Student: One arginine on this target catches my eye: it sits on a helix beside a second arginine, and the starting binder reaches it through two backbone hydrogen bonds. The target is a protein N-acetyltransferase of the RimJ/RimL family from Thermoflavifilum, and the binder is a 69-residue minibinder.
Target sequence: MHYFLANGEELIIREPETSDAAALLAYFQQAVQDSEFLMTTPDEARQHTLRSEQDLIRSFRAHPHNLYLLALVGQQIVGTLSVTRGNRSKIEHTAEFGIAIIRPYWNMGIGRRLMTHMFRWLTTHPQIKLLYCKVMANNERAIHLYQSFGLVEEGRLSKFLRQPSGEYVDLIYFTKWLDEEIIP
Starting binder: DLFDLLLNLFENDKIEEFAQYYFNNDGGYTFDEVLQALYEVYEYFKEKGDKEKIKEVREFAYYHFFLKL

Predicted starting complex, target first:
Amino acid sequence: MHYFLANGEELIIREPETSDAAALLAYFQQAVQDSEFLMTTPDEARQHTLRSEQDLIRSFRAHPHNLYLLALVGQQIVGTLSVTRGNRSKIEHTAEFGIAIIRPYWNMGIGRRLMTHMFRWLTTHPQIKLLYCKVMANNERAIHLYQSFGLVEEGRLSKFLRQPSGEYVDLIYFTKWLDEEIIP
Amino acid sequence: DLFDLLLNLFENDKIEEFAQYYFNNDGGYTFDEVLQALYEVYEYFKEKGDKEKIKEVREFAYYHFFLKL
């Protein structure tokens, strides 16, 4: 799918191919440097390799009930969204999503485009009934985005995360129960 | 009222301004509210028999929201 950003640049949203691994690696290192809101630190991100990104892409492509999306501007990956379905029978109705965008492309509608694509994908996977994510309590932008798609806070782990600065941050679970009859 | 807003924008051929507003801003409308309002506007034009506006709403809803009307 092709969209135009307010600055006139073209946005492309698509699934990754193995040939995207190098661009994905560069993106991930940038995203972790840009944001304290990702679970991975810059030092941990530097342990990723071309092979590890290739393997990640292959793993998502091999699972028909998982989703991986790239947001691209030109040749650069500027954002990603992933959905991972529960892997045991009692939780197979659940899916966790994660979303990230590099700082130069924040507030350009890319997050809402990625979320909208995820919800389209969810309509073709009606076996998924519970969508959820984890978010740092001080990530106000992400929380607002999730709430605008109908996710609600259902759990909070106090001081679950320790930033490299030594600051402790709460982890919040946001959920949405997916009803098949959204539109009559 | 989002229904009235979208209806007015469709009738004045300015609906793409709403898409820009919704996607590029921290708008006050939820995803589900927009889907519901698009459905209501679609039903409005169907009741009026306005074939051109029916097509415009259907195309807009699918392109931006993947809503099949």
């Amino acid at each position: 799918m092709h969209y135009f950003l307010a600055n006139g640049e073209e946005l492309i949203i698509r699934e990754p191919e193995t040939s995207d691994a190098a661009a994905l690696l560069a993106y991930f290192q940038q995203a972790v440097q840009d944001s304290e809101f990702l679970m991975t630190t810059p030092d941990e991100a530097r342990q990723h390799t071309l092979r590890s990104e290739q393997d990640l892409i292959r793993s998502f492509r091999a699972h028909p009930h998982n989703l991986y999306l790239l947001a691209l501007v030109g040749q650069q990956i500027v954002g990603t969204l992933s959905v991972t379905r529960g892997n045991r029978s009692k939780i197979e109705h659940t899916a966790e999503f994660g979303i990230a965008i590099i700082r130069p492309y924040w507030n350009m509608g890319i997050g809402r485009r990625l979320m909208t694509h995820m919800f389209r994908w969810l309509t073709t996977h009606p076996q998924i009934k519970l969508l959820y994510c984890k978010v740092m309590a001080n990530n106000e932008r992400a929380i607002h985005l999730y709430q605008s798609f109908g996710l609600v806070e259902e759990g909070r782990l106090s001081k679950f995360l320790r930033q490299p600065s030594g600051e402790y941050v709460d982890l919040i679970y946001f959920t949405k129960w997916l009803d098949e009859e959204i539109i009559p | 009222d989002l229904f009235d807003l979208l209806l007015n924008l469709f009738e004045n051929d300015k609906i793409e301004e709403f898409a820009q507003y919704y996607f590029n801003n921290d708008g006050g409308y939820t995803f589900d509210e927009v889907l519901q309002a698009l459905y209501e506007v679609y039903e409005y034009f169907k009741e009026k028999g306005d074939k051109e506006k029916i097509k415009e709403v259907r195309e807009f809803a699918y392109y931006h929201f993947f809503l099949k009307l």
That arginine is Arg112. What else does the binder touch, and how solid is this picture?

Tutor: The neighbouring target surface mixes positive charge (Arg113, Arg120, Lys176) with greasy patches (Phe119, Phe149, Ile183). Binder residues Tyr22 and Asn25 make those backbone bonds to Arg112, and Phe23 packs against both arginines. Both the structures and the outcomes we discuss are computer estimates based on predicted interfaces; nobody has measured them. All substitutions are in the binder.

Student: The first trial is Tyr29Phe + Phe31Met + Asp32Ser, in a loop and the start of helix 3. How does it do?

Tutor: It scores far below the starting design in silico, so the start remains the best design so far. Asp32 had a salt bridge with target Lys176; Ser32 only grazes that lysine. Met31 still packs against target Thr116, Phe119 and Phe149, but the backbone bond between position 31 and Ser148 disappears. Residue 29 makes only slight contact either way. Serine's missing negative charge probably contributes, though the three changes aren't separated.

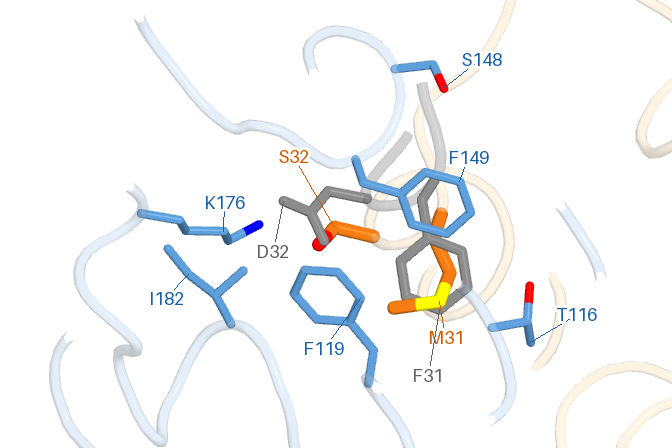
Close-up of Phe31Met and Asp32Ser near target Thr116, Phe119, Ser148, Phe149, Lys176 and Ile182, with the old side chain in gray, the new one in orange and the target's residues in blue. Each close-up shows one of several predicted models, with close polar atoms joined by dashes; a bond that most other predictions lack is treated as absent in the text.

Student: What about Tyr22Leu + Asn25Phe + Tyr63Phe + Phe65Leu, spread over helix 2, the loop after it and helix 4?

Tutor: A large predicted loss; the start is kept. The model no longer places this binder reliably, so its new contacts can't be read. Before, Tyr63 packed on target Met1 and Tyr3, and its side chain hydrogen-bonded to the backbone of His2. Phenylalanine has no hydroxyl for that bond, which may be part of the cost. Residue 65 had only a faint contact with Thr116.

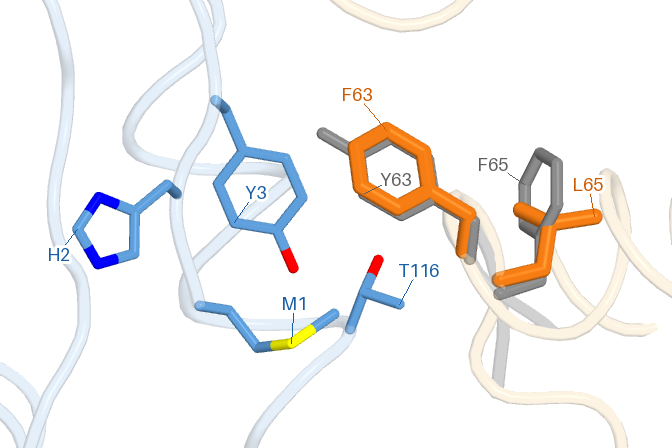
Close-up of Tyr63Phe and Phe65Leu, laid onto the earlier design's pose, with target Met1, His2, Tyr3 and Thr116.

Student: The next trial has Phe23Leu on helix 2 and Tyr63Met + His64Gln + Phe65Leu on helix 4. What happens?

Tutor: It underperforms the best design so far by a wide margin in silico, and isn't carried forward. Again there is no trustworthy placement to read. At stake were Phe23's packing on target Arg112 and Arg113, Tyr63's contacts with Met1, His2 and Tyr3, and His64's hydrogen bond to Arg113. Leucine and methionine lack aromatic rings, a plausible weakness, but no single substitution can be blamed.

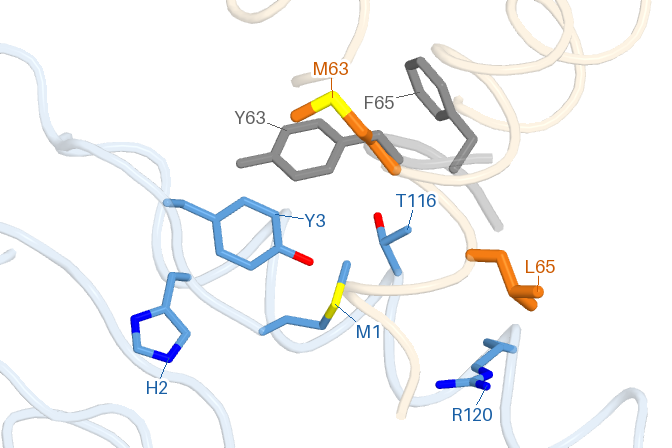
Close-up of Tyr63Met and Phe65Leu, laid onto the earlier design's pose, with target Met1, His2, Tyr3, Thr116 and Arg120.

Student: Now Tyr22Asn + Asp26Asn + Tyr29Thr + Phe66His, from helix 2 to the loop near the end of the chain?

Tutor: Far below the best design so far, by prediction, so the start stays. Yet many contacts survive. Asn22 keeps the backbone bond to target Arg112, and Asn26 packs on Arg112 as well as His144. His66 gives up Thr116 but still packs on Met1, His117 and Arg120, and adds hydrogen bonds to Tyr3, His117 and Arg120. Thr29 loses a faint touch, and Tyr63 loses Met1. These contacts don't explain so large a drop.

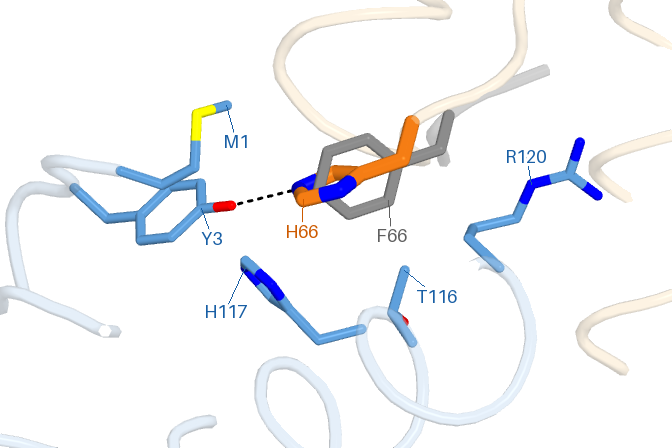
Close-up of Phe66His with target Met1, Tyr3, Thr116, His117 and Arg120.

Student: And Tyr29Phe + Thr30Ile + Leu35Ile + Phe65Val, touching the loop, helix 3 and helix 4?

Tutor: A plain predicted loss, smaller than the earlier ones; the start is still the reference. Ile30 packs on target Ser148 as Thr30 did, and residues 29 and 65 keep their slight contacts. Ile35 loses a light touch on Ile182 and Ile183, while Phe23 gains a backbone bond with Gly109. The contacts give no clear reason for the result.

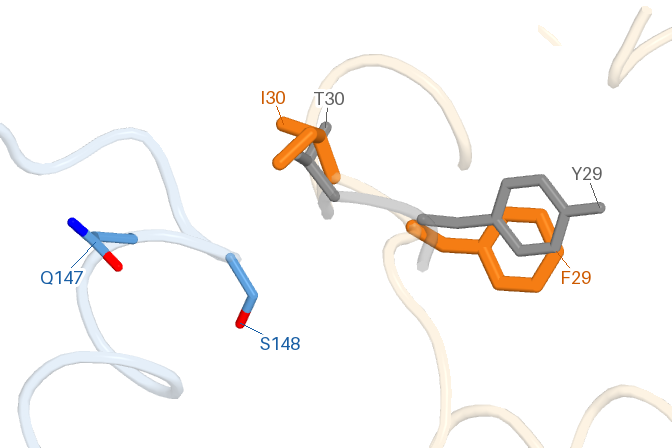
Close-up of Thr30Ile and Tyr29Phe with target Gln147 and Ser148.

Student: How does Tyr22Asp + Asn25Gln + Phe31Met + Tyr63Phe fare? Those sit on helix 2, its following loop, helix 3 and helix 4.

Tutor: It falls far short of the best design so far in silico, and is dropped. The binder's placement is unreliable, so only the old contacts can be discussed: the backbone bonds from 22 and 25 to target Arg112, Phe31's packing on Thr116, Phe119 and Phe149, and Tyr63's hold on Met1, His2 and Tyr3. Methionine gives up an aromatic ring beside two target phenylalanines, one possible contributor among four.

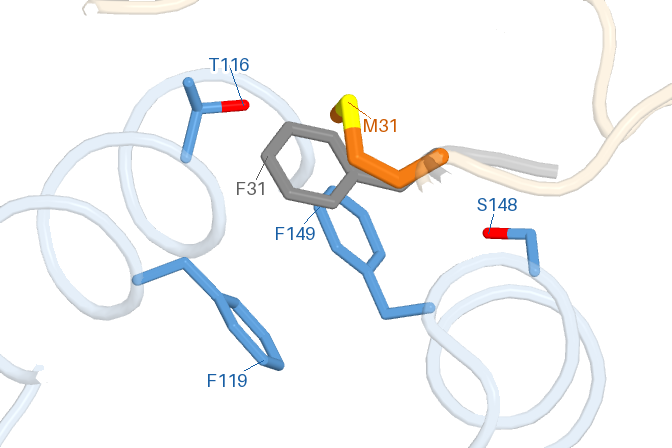
Close-up of Phe31Met, laid onto the earlier design's pose, with target Thr116, Phe119, Ser148 and Phe149.

Student: Try Asp26Phe + Leu35Phe + Tyr62Phe + Leu67Lys. Two are in loops, the others on helices 3 and 4.

Tutor: Another large predicted loss, leaving the start in place, with no dependable pose for the variant. Originally Asp26 packed on target His144, while Leu35, Tyr62 and Leu67 made only light contacts with Ile182 and Ile183, Arg120, and Ile183 respectively. Lys67 would bring charge towards greasy Ile183, perhaps a poor match, but the trial doesn't isolate it.

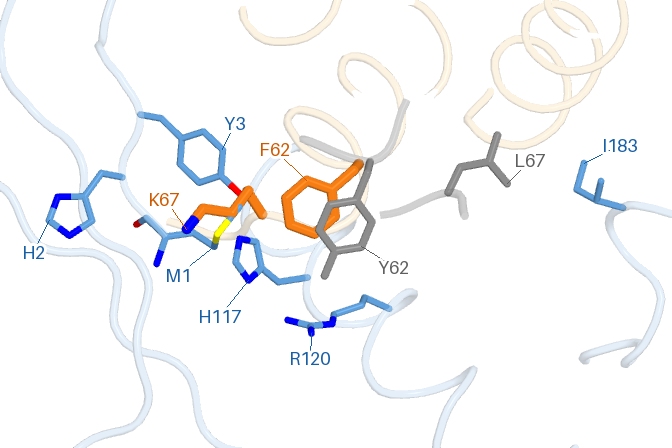
Close-up of Tyr62Phe and Leu67Lys, laid onto the earlier design's pose, with target Met1, His2, Tyr3, His117, Arg120 and Ile183.

Student: Phe23Glu would put a negative charge near two arginines. It comes with Leu35Ile + Tyr62Phe + Phe66Tyr. What is the prediction?

Tutor: The combination scores far below the best design so far, which is unchanged. The model can't settle on a pose. Phe23 had packed on target Arg112 and Arg113, and Phe66 on Met1, Thr116, His117 and Arg120; 35 and 62 contributed little. Glutamate's charge looks attractive here, but it lacks phenylalanine's greasy ring, which may matter more.

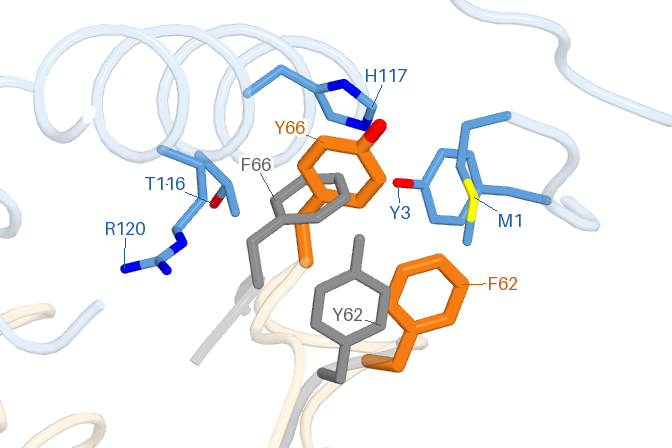
Close-up of Phe66Tyr and Tyr62Phe with target Met1, Tyr3, Thr116, His117 and Arg120.

Student: Next is Leu6Ile + Tyr22Trp + Phe31Tyr, on helices 1, 2 and 3. Better or worse?

Tutor: A plain predicted gain, and all three substitutions are carried forward. Trp22 keeps the backbone bond to target Arg112 and now also packs on Arg112 and Phe149. Tyr31 preserves Phe31's packing on Thr116, Phe119 and Phe149 and its backbone bond with Ser148. Residue 6 doesn't touch the target before or after. Tryptophan's large aromatic surface probably suits this spot, though its share of the gain isn't isolated.

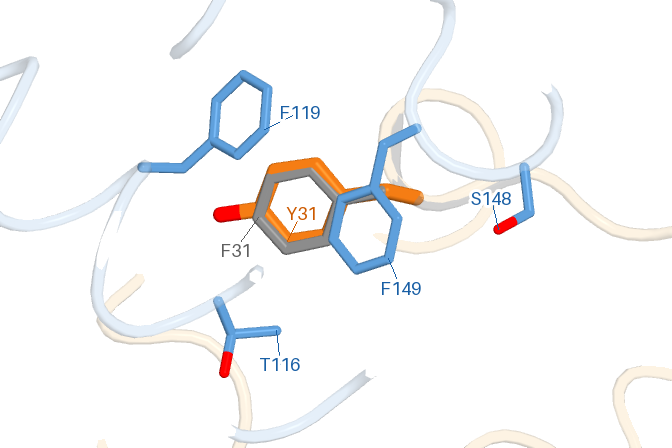
Close-up of Phe31Tyr with target Thr116, Phe119, Ser148 and Phe149.

Student: On top of that, Asp4Glu + Gln36Lys + Tyr63His + Phe66Gly: helix 1, helix 3, helix 4 and the loop after it?

Tutor: This outperforms the best design so far in silico, again plainly, and replaces it. His63 loses Tyr63's contacts with target Met1 and His2, but packs on Tyr3 and makes backbone bonds to Tyr3 and Arg120. Gly66 gives up Phe66's broad packing for a light touch on Arg120 and Thr123. Elsewhere, Tyr62 now packs on Arg120 and Asp32 on Ile182. Lys36 grazes Ile183; residue 4 stays clear of the target. Perhaps the tiny glycine leaves room for its neighbours to resettle, but credit belongs to the set.

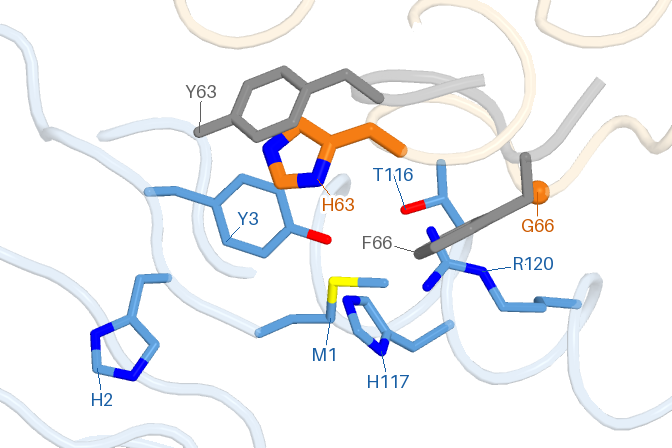
Close-up of Tyr63His and Phe66Gly with target Met1, His2, Tyr3, Thr116, His117 and Arg120.

Student: What does Phe23Tyr + Thr30Ile + Tyr62Arg + Leu67Val do, across helix 2, helix 4 and two loops?

Tutor: It brings a large predicted loss and is set aside, with no reliable pose. In the best design so far, Phe23 packs on target Arg112, Arg113 and Thr116, Thr30 on Ser148, Tyr62 on Arg120, and Leu67 on Ile183. Arg62 would set positive charge against Arg120, a likely clash of like charges, though three other changes accompany it.

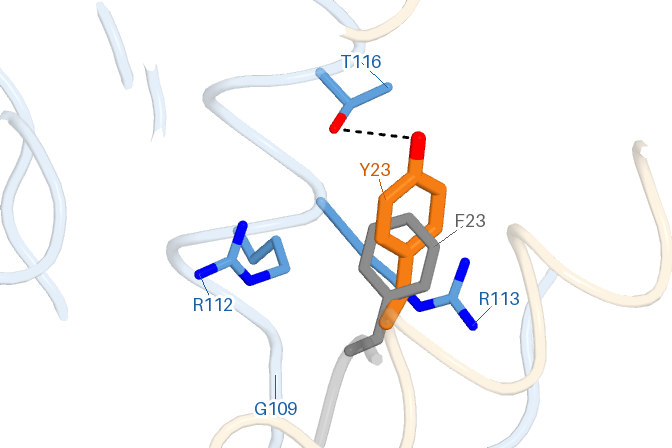
Close-up of Phe23Tyr with target Gly109, Arg112, Arg113 and Thr116.

Student: And Phe23Leu + Asp26Leu + Lys36Ser, on helix 2, the next loop and helix 3?

Tutor: Far worse than the best design so far, by prediction, so nothing changes. Leu23 packs on target Gly109 and Arg113 but leaves Arg112 and Thr116. Leu26 loses His144, and Asp32 loses Ile182; residue 36 only grazes the target either way. Asn25 gains side-chain contacts with Arg112 and His144, evidently not enough to compensate. A smaller, non-aromatic side chain at 23 may cover the arginines less well.

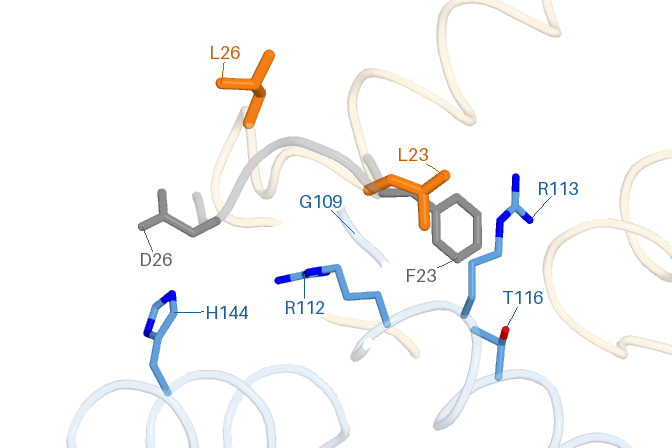
Close-up of Phe23Leu and Asp26Leu with target Gly109, Arg112, Arg113, Thr116 and His144.

Student: How about Asp1Ser + Asp13Gly + Asn24Glu, with two loop positions and one on helix 2?

Tutor: It scores about level with the best design so far in silico, which is retained. Residues 1 and 13 don't contact the target in either version. Glu24 turns light touches on target Ala6, Met108 and Gly109 into a side-chain hydrogen bond to the backbone of Ala6. That extra bond brings no visible predicted advantage, perhaps because it is a minor contact at the edge.

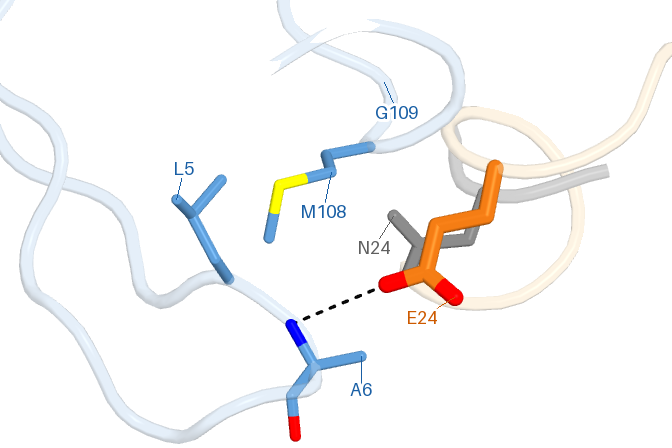
Close-up of Asn24Glu with target Leu5, Ala6, Met108 and Gly109.

Student: Then Gln20Leu + Tyr31His + Tyr39Glu, on helices 2 and 3?

Tutor: The prediction is a large loss, and the trio is rejected. Glu39 drops Tyr39's packing on target Ile183 and Pro184. His31 keeps Phe119, Phe149 and the backbone bond with Ser148, but loses Thr116; Asp32 also loses Ile182. Leu20 trades a faint touch on Phe4 for packing on Ala6. A charged glutamate probably suits the greasy Ile183 and Pro184 poorly, though the effects are not separated.

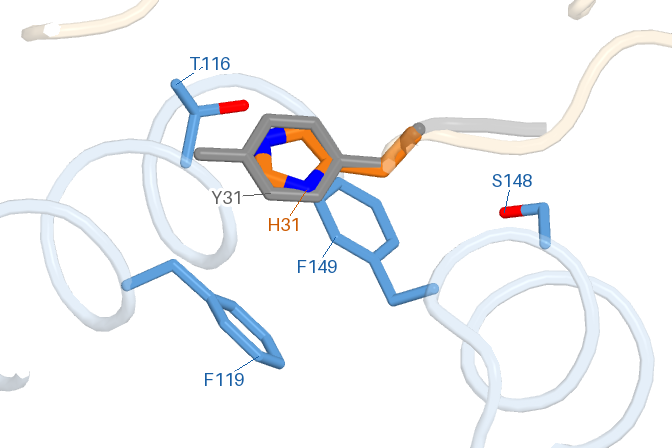
Close-up of Tyr31His with target Thr116, Phe119, Ser148 and Phe149.

Student: And Phe23Thr + Lys36Glu + Tyr62Ser, on helices 2, 3 and 4?

Tutor: It, too, lands far below the best design so far in silico and is not kept. Thr23 packs only on target Arg113, and Ser62 merely grazes Arg120. Tyr31 loses Thr116 and Asp32 loses Ile182. Glu36 gains packing on Pro184, and Asn25 gains contacts with Arg112 and His144. Two small side chains replacing aromatic ones probably leave the arginines less covered.

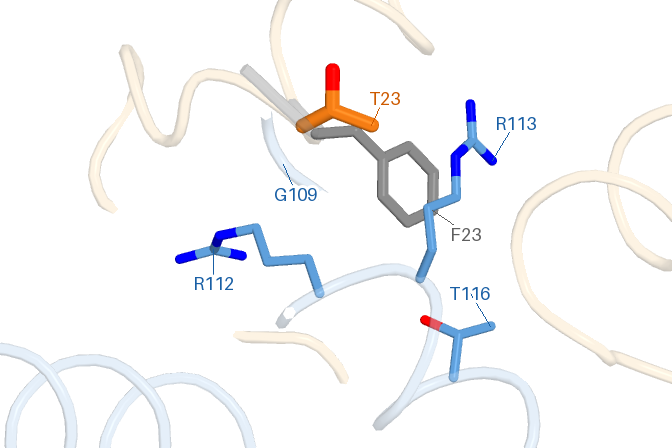
Close-up of Phe23Thr with target Gly109, Arg112, Arg113 and Thr116.

Student: So which design finishes on top?

Tutor: The one carrying Asp4Glu + Leu6Ile + Tyr22Trp + Phe31Tyr + Gln36Lys + Tyr63His + Phe66Gly. Its predicted advantage over the start is large.
Final binder: DLFELILNLFENDKIEEFAQYWFNNDGGYTYDEVLKALYEVYEYFKEKGDKEKIKEVREFAYHHFGLKL

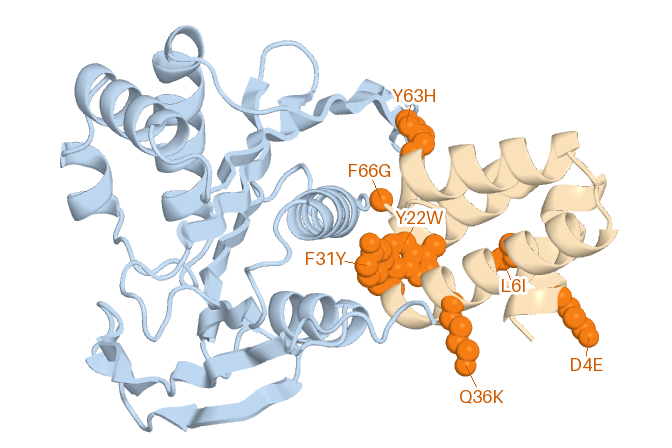
The whole final complex, with the target in pale blue, the binder in pale orange and the side chains that differ from the start as orange spheres.

Student: What does this target want from a binder, then?

Tutor: The predictions favor aromatic side chains over its arginines and greasy patches: Trp22 on target Arg112 and Phe149, Phe23 on Arg112, Arg113 and Thr116, Tyr31 on Thr116, Phe119 and Phe149, Tyr39 on Ile183 and Pro184, and Tyr62 on Arg120. They also favor an acid at 32, facing Lys176, and keeping Asp26 by His144, His64 by Arg113 and Leu67 by Ile183. At 63, histidine appears in a gain, while phenylalanine and methionine appear only in losses; at 66, glycine is acceptable despite making little contact.

What to avoid is less certain, because every trial combined substitutions. Leucine, threonine, glutamate and even tyrosine at 23 all sit in losing sets, as do methionine and histidine at 31, serine at 32, glutamate at 39, and phenylalanine, arginine and serine at 62. The safest reading is to keep the aromatic cover and the acid at 32, avoid placing positive charge against Arg120, and not count on an extra edge contact, such as Glu24's, to improve the prediction.